Biochemist: What surface does this 92-residue minibinder cover on its target, a MutT-type 8-oxo-dGTP pyrophosphatase from Pseudomonas?

The target sequence is: MSVIAIVIDGRKIKPTALIQLHKALNQPLQTLKSLCNEGNPILEIEVFEEDLQERLKTIRSVLEIVSGEKIAAKFYEIPYGEKYVGNKNLDKWKVTADFVNSMLNAVDDEFERQSNT

The starting binder is: GLYAYKLEQLRAEVRRSGVSSPELERMLLVLRAAVVQIGEAERRLERMERSGSYSPEAVERLRRHVGKAILHFRVLAVFLRRAIEELKAARQ

The predicted pose of the binder on its target:
């Protein structure tokens, strides 16, 4: 299954944004600061799991925070069997926030279609 | 398998479309990885069922995982087709 990875592009993050991310990700503030400083994902999540709806909600929340706080971020869709750390092809897997949002909507649409049949 | 066949149909659709892009190539690579995942999960499920030594809960959990992998493939296929249409429209 695909992994969605979100990396904050920048070492400084406003306290208001950090607090919102802390609440959305249920991650300690110091952990989030360290991930930002290291250039590692604040979110690296397999989407298509049993708790799909909670995972979609988490991704949407992060997208909304990044947009609303005007945070520079990078987004990746990493194929099955690969991960962010040590990946030599990250430039290839890079996607836009709009792509991620469209994918979330398409998942909702397909889930509703399967439920109605 | 079925999804390997469906992937080859999508590849043929891309070839017939007359458009190409790094984005289409990326999506096809992600789709190929999804097909590998489906195949691995289906083979594991078959082995568990044949052996008969696994709990019903373990078998059902793997069956649901296969269902999620198939959902993933279906979503990516929709996205690939949308990308083809957007590129064809941009060529106009």
């Amino acid at each position: 299954m695909s992994v969605i990875a979100i990396v904050i592009d920048g070492r400084k993050i406003k306290p208001t944004a950090l607090i919102q991310l802390h609440k959305a990700l249920n991650q300690p503030l110091q952990t989030l600061k360290s991930l930002c400083n290291e250039g590692n994902p604040i979110l690296e999540i397999e989407v298509f799991e049993e708790d799909l709806q909670e995972r979609l909600k988490t991704i949407r929340s992060v997208l909304e925070i990044v947009s609303g706080e005007k945070i520079a971020a990078k987004f990746y869709e990493i194929p099955y069997g690969e991960k962010y750390v040590g990946n030599k092809n990250l430039d290839k897997w890079k996607v836009t926030a709009d792509f991620v949002n469209s994918m979330l909507n398409a998942v909702d649409d397909e889930f509703e279609r399967q439920s109605n049949t | 398998g079925l999804y390997a066949y469906k992937l080859e149909q999508l590849r043929a659709e891309v070839r017939r479309s007359g458009v190409s892009s790094p984005e289409l190539e990326r999506m096809l690579l992600v789709l190929r990885a999804a097909v590998v995942q489906i195949g691995e999960a289906e083979r594991r499920l078959e082995r568990m069922e044949r052996s008969g030594s696994y709990s019903p809960e373990a078998v059902e959990r793997l069956r649901r995982h296969v269902g999620k992998a198939i959902l993933h493939f279906r979503v990516l296929a929709v996205f690939l087709r949308r990308a083809i249409e957007e590129l064809k429209a941009a060529r106009q």

Structural biologist: Its second and third helices cover a patch of aromatic and other nonpolar side chains, interspersed with acidic ones. The structures, and whether a mutation strengthens, weakens or preserves binding, are computed rather than measured. Each trial mutates the best binder so far, the baseline, and is compared with it.

Biochemist: Is R26K harmful or helpful to the complex?

Structural biologist: Very harmful, by prediction. Binder Arg26, in helix 2, forms a salt bridge with target Glu77 and lies against Lys92, Trp93 and Val95. With lysine, no reliable binding mode emerges. The charge is unchanged, so arginine's reach and flat guanidinium group probably matter.

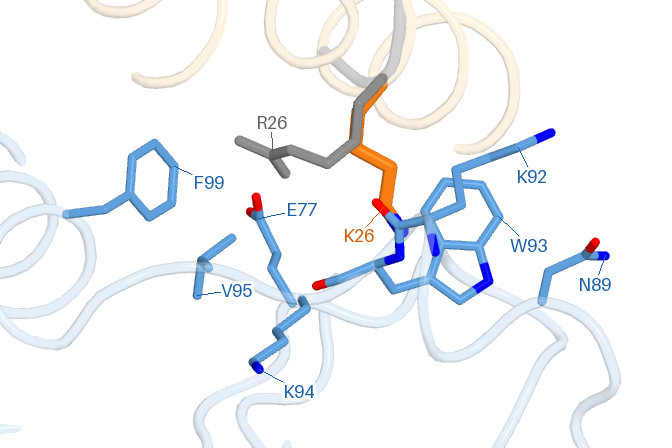
R26K overlaid on the baseline pose near target Glu77 and Trp93, with the old side chain gray, the new one orange and target residues blue. Each close-up shows one of several predicted models, with close polar atoms joined by dashes; the text counts only contacts that most of the models share.

Biochemist: I'm worried Q37A with R82K might wreck binding. Should I be?

Structural biologist: Yes, binding is predicted to worsen. Binder Ala37 still touches target Tyr80 but loses glutamine's hydrogen bond to the Met1 backbone. Position 82 gives up a marginal contact, and binder Glu40 loses its hydrogen bond to target Tyr80. Neither mutation can be blamed alone.

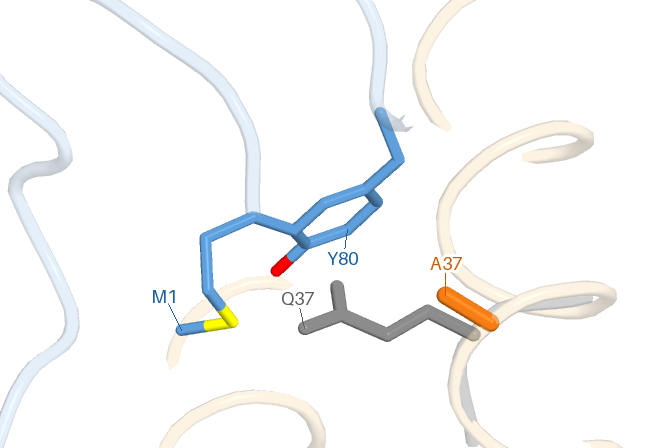
Q37A beside target Met1 and Tyr80.

Biochemist: What's the binding outcome of R74S?

Structural biologist: No meaningful shift is predicted. Binder Arg74, in helix 3, pairs its charge with target Glu110. Serine keeps contact there without the salt bridge, suggesting that the bridge is dispensable. The baseline retains arginine.

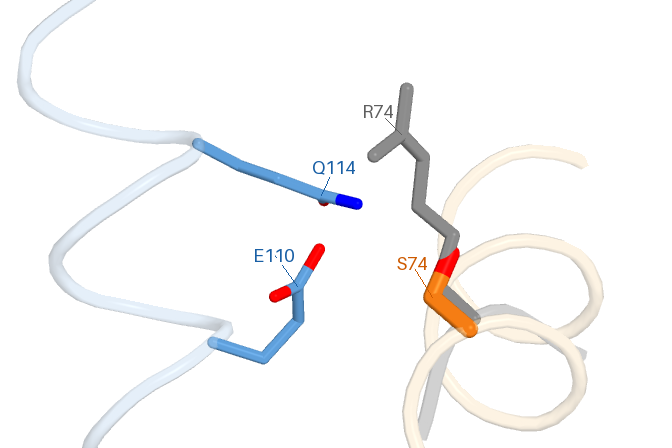
R74S with target Glu110 and Gln114.

Biochemist: Does R74A hurt or help?

Structural biologist: It is predicted to hurt badly, leaving no dependable placement on the target. Serine also lacks the salt bridge, so that loss cannot explain it. Perhaps a polar side chain is needed beside target Glu110.

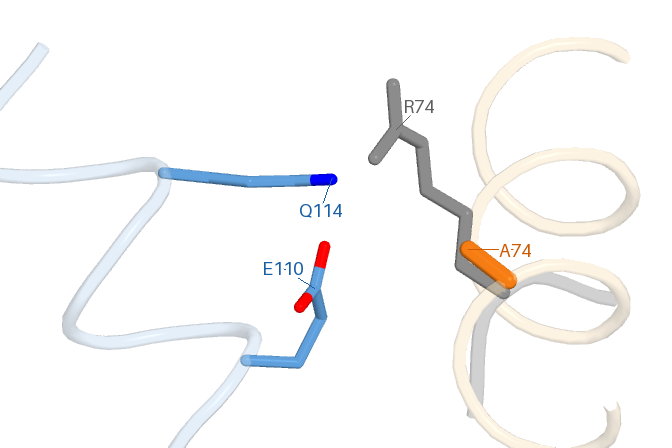
R74A with target Glu110 and Gln114.

Biochemist: Should I worry about Q37V with H72Y?

Structural biologist: Yes, predicted binding falls sharply. Binder Gln37 and His72 hydrogen-bond to target Met1 and Ser2, respectively, and the variant has no convincing fit. Valine lacks the amide and tyrosine may crowd the target's N-terminus, but their effects aren't separated.

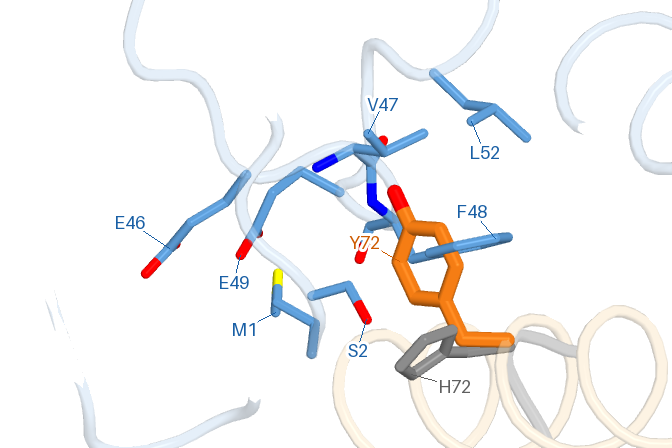
H72Y superimposed on the baseline pose near target Met1, Ser2 and Phe48.

Biochemist: What comes of A33E with R82F?

Structural biologist: A large reduction in computed binding, with the arrangement left uncertain. In the baseline, binder Ala33 nestles against target Pro79 and Tyr80, while binder Arg82 grazes target Ala106 and Asp109. Burying a carboxylate at 33 could be costly, as could losing a positive charge near an acid.

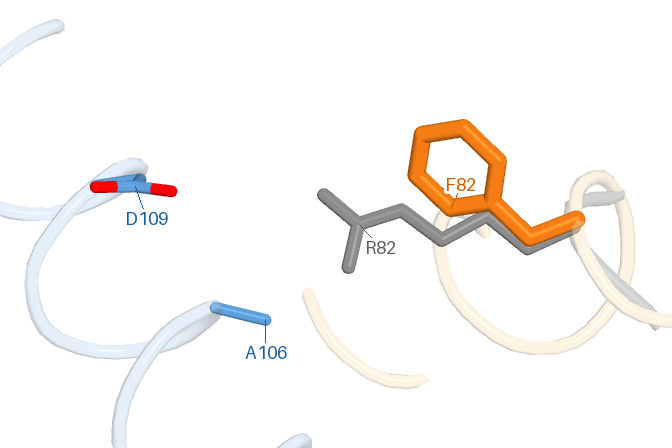
R82F overlaid on the baseline pose beside target Ala106 and Asp109.

Biochemist: Is F79Y harmful or helpful?

Structural biologist: Strongly harmful in the prediction. Binder Phe79, in helix 3, rests on a target helix at Phe99, Ser102, Met103 and Ala106. Tyrosine yields no trustworthy complex, possibly because this largely nonpolar site cannot accommodate its hydroxyl.

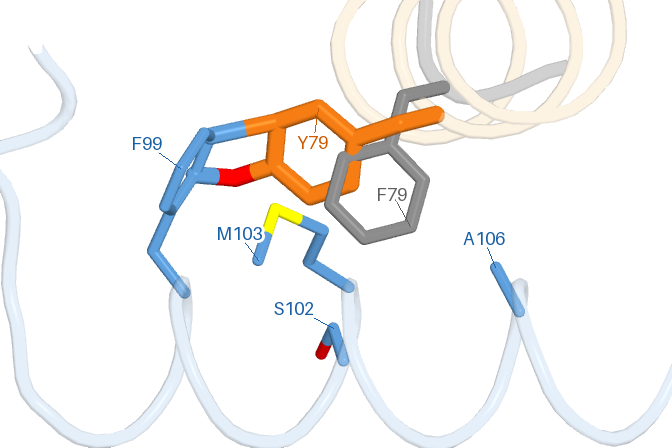
F79Y among target Phe99, Ser102, Met103 and Ala106.

Biochemist: Might A33V with E40F wreck binding?

Structural biologist: Yes, it is expected to be far weaker, and the docking becomes doubtful. Both helix 2 positions face target Tyr80. Valine adds bulk where alanine already touches, and phenylalanine cannot make glutamate's hydrogen bond. Either could be responsible.

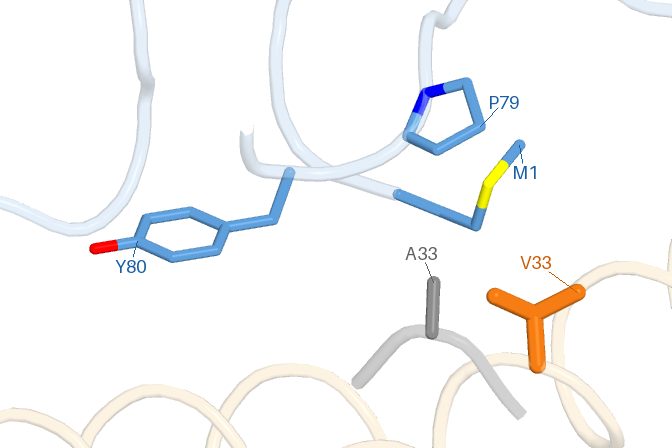
A33V near target Met1, Pro79 and Tyr80.

Biochemist: What's the outcome of L71R?

Structural biologist: A steep predicted loss. Binder Leu71, in helix 3, lies against target Phe48 and Glu110. Although arginine could in principle pair with that glutamate, no reliable complex appears. Nonpolar cover for the ring seems more important.

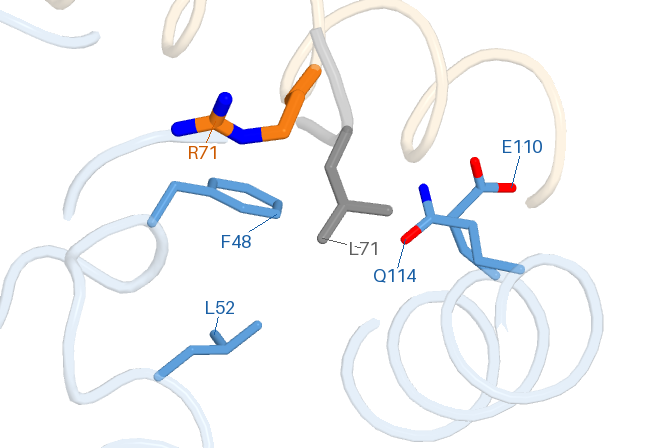
L71R near target Phe48, Leu52 and Glu110.

Biochemist: Does E40M harm or help the complex?

Structural biologist: It harms predicted binding greatly, and the binder's placement becomes uncertain. Methionine is about as long as glutamate but a poor hydrogen-bond acceptor, which suggests that binder Glu40's bond to target Tyr80 matters.

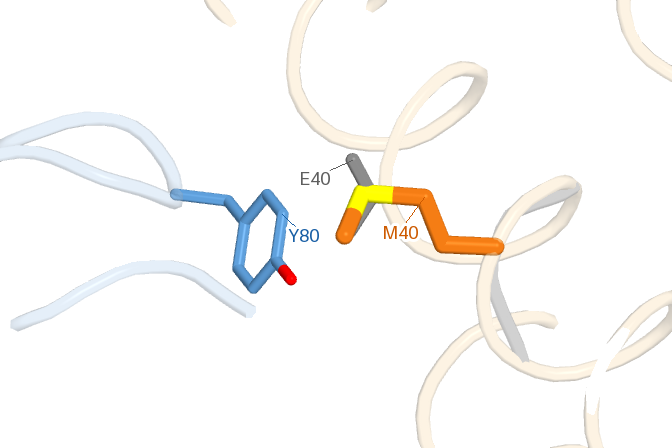
E40M superimposed on the baseline pose beside target Tyr80.

Biochemist: I'm worried about K68R. Should I be?

Structural biologist: No, it is predicted to enhance binding. Binder Lys68, in helix 3, touches target Phe48 and Glu49. Arginine keeps both contacts, reaches Glu50 and hydrogen-bonds to the Phe48 backbone, plausibly thanks to its longer reach and extra donors. K68R joins the baseline.

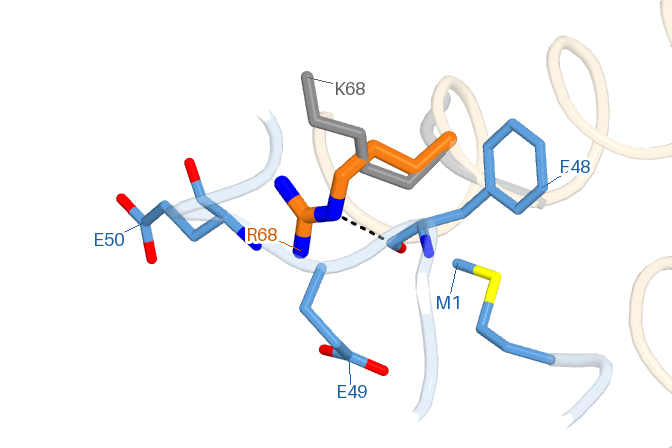
K68R with target Phe48, Glu49 and Glu50.

Biochemist: What does L29W do to binding?

Structural biologist: It reduces it, by prediction. Leucine and tryptophan at this helix 2 position both lean on target Trp93, so the larger ring gains no new partner. The contacts don't explain the decline.

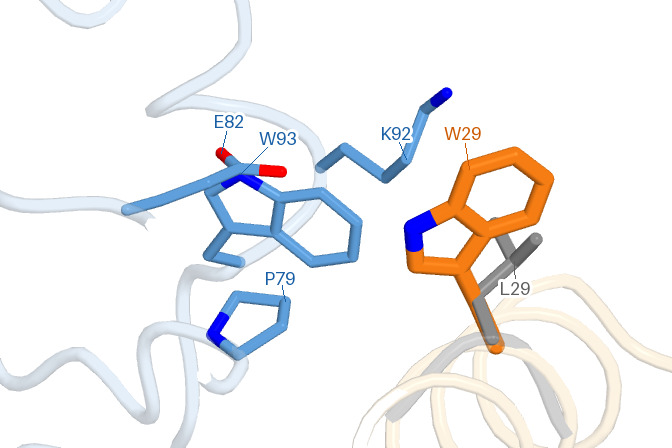
L29W near target Pro79, Lys92 and Trp93.

Biochemist: Is F79L harmful or helpful?

Structural biologist: Very helpful to computed binding. Binder Leu79 keeps target Phe99, Ser102 and Met103 but lets go of Ala106. Elsewhere, binder Val30 gains contact with target Glu77, and binder His72 loses target Met1. Given the tyrosine result, a smaller nonpolar side chain may let the helices seat better. F79L is carried forward.

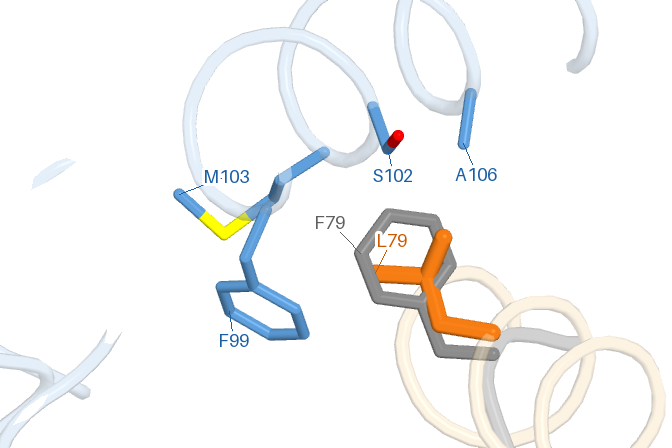
F79L among target Phe99, Ser102, Met103 and Ala106.

Biochemist: Should M27Q with H72Q worry me?

Structural biologist: No, modelled binding improves. Binder Gln72 keeps histidine's contacts with target Ser2 and Phe48, adds a hydrogen bond to the Ser2 backbone and touches Met1. Binder Gln27 only brushes target Phe99, where methionine rests more fully, and binder Leu79 now reaches target Ala106. The extra hydrogen bond may contribute, but neither mutation is tested alone. Both enter the baseline.

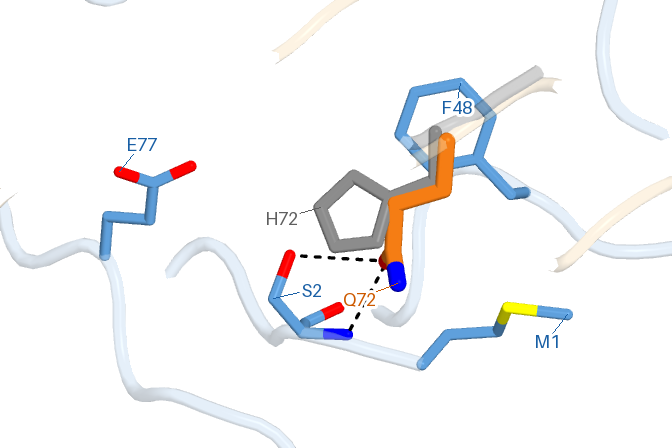
H72Q with target Met1, Ser2 and Phe48.

Biochemist: What's the binding outcome of E40D?

Structural biologist: Little predicted change. The shorter aspartate loses packing against target Tyr80 but preserves the hydrogen bond. Alongside the methionine result, that points to the acceptor as the useful feature. The baseline keeps Glu40.

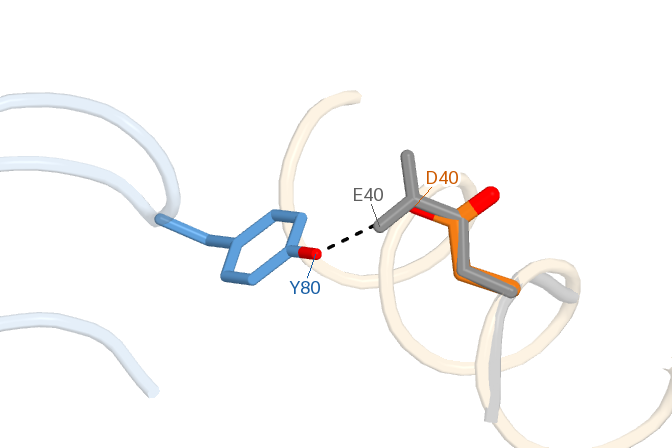
E40D beside target Tyr80.

Biochemist: Does L76Q hurt or help?

Structural biologist: It hurts severely in the prediction. Binder Leu76, in helix 3, only skims target Glu77 and Met103, yet with glutamine the binder sits differently, bringing position 76 against target Gln114. Leucine may support the nonpolar packing around the interface, though its light contacts don't establish that.

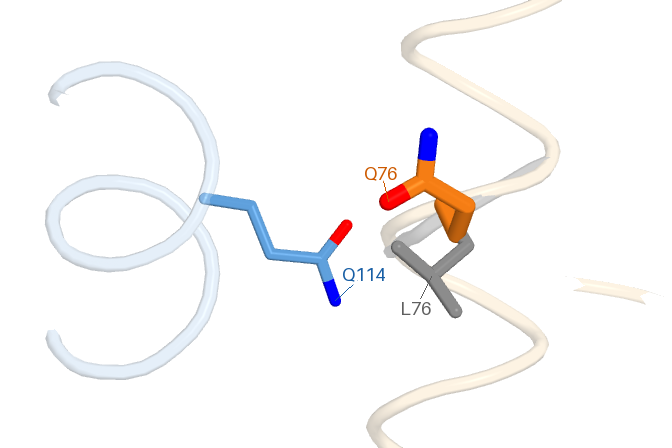
L76Q near target Gln114, with the old binder laid onto the new pose.

Biochemist: Could A41L with A83N spoil binding?

Structural biologist: No, predicted binding stays about the same. Neither position, in helices 2 and 3 respectively, makes lasting contact with the target before or after. The baseline keeps both alanines.

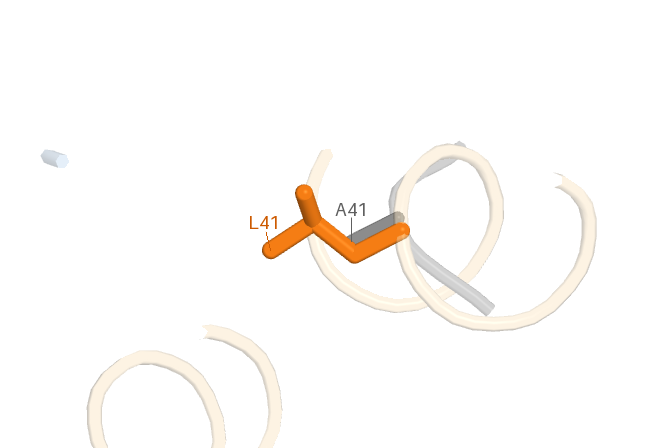
A41L, with no target residue close enough to draw.

Biochemist: What results from L71F?

Structural biologist: No meaningful shift in computed binding. Phenylalanine keeps leucine's contacts with target Phe48, Glu110 and Phe111 and adds Val107 and Gln114. However, binder Arg68 loses its hydrogen bond and packing with target Phe48, so gains and losses may cancel. Leucine stays.

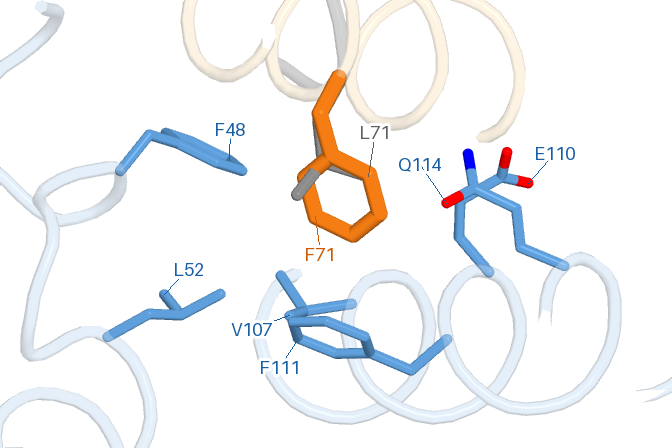
L71F among target Phe48, Val107, Glu110, Phe111 and Gln114.

Biochemist: Is R26Q with R68K harmful or helpful?

Structural biologist: Very harmful, by prediction. Neither new side chain holds on to the target: position 26 loses the salt bridge to target Glu77, and position 68 the bond to the target's Phe48 backbone. Earlier single mutations favor arginine at each site, so both probably contribute.

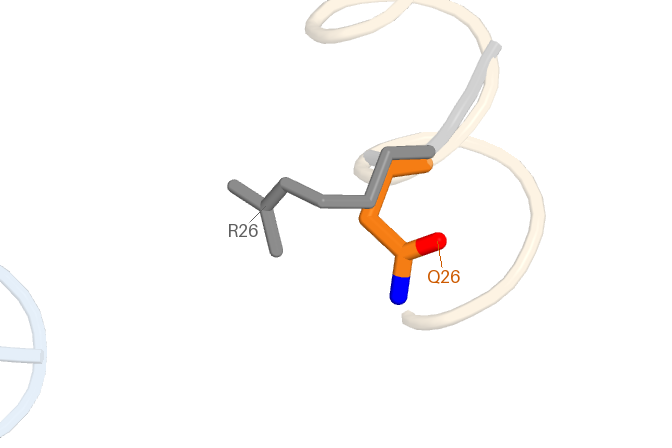
R26Q with the old binder laid onto the new pose and no target residue close enough to draw.

Biochemist: Which design is best overall?

Structural biologist: The one carrying M27Q, K68R, H72Q and F79L. It is predicted to bind far better than the start, with a confidently modelled interface.

Its sequence is: GLYAYKLEQLRAEVRRSGVSSPELERQLLVLRAAVVQIGEAERRLERMERSGSYSPEAVERLRRHVGRAILQFRVLAVLLRRAIEELKAARQ

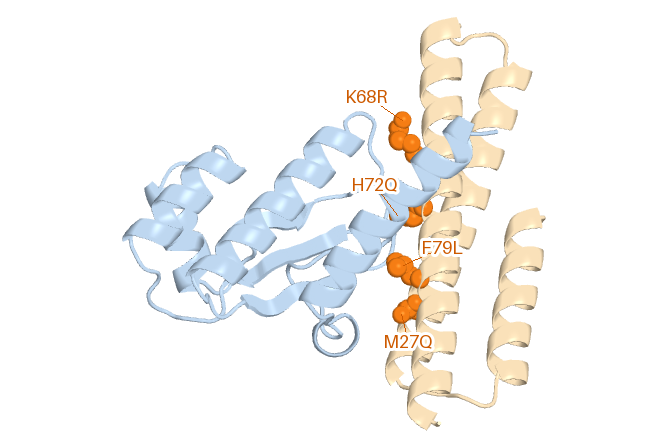
The final complex, with the target pale blue, the binder pale orange and side chains that differ from the start as orange spheres.

Biochemist: So what does this target want from a binder?

Structural biologist: On binder helix 2, the predictions favor arginine at 26 against target Glu77 and Trp93, leucine over tryptophan at 29, and a carboxylate at 40 for target Tyr80. The binder's small Ala33 and hydrogen-bonding Gln37 look worth keeping, though that evidence comes from paired mutations.

On helix 3, they favor arginine at 68 and a nonpolar residue at 71 around target Phe48, with leucines at 76 and 79 near target Met103. Glutamine at 72, tested together with glutamine at 27, appears to suit the target's N-terminus, and position 74 accepts arginine or serine. The changes to avoid are lysine for arginine at 26 or 68, methionine at 40, alanine at 74, and added polar groups at 71, 76 or 79.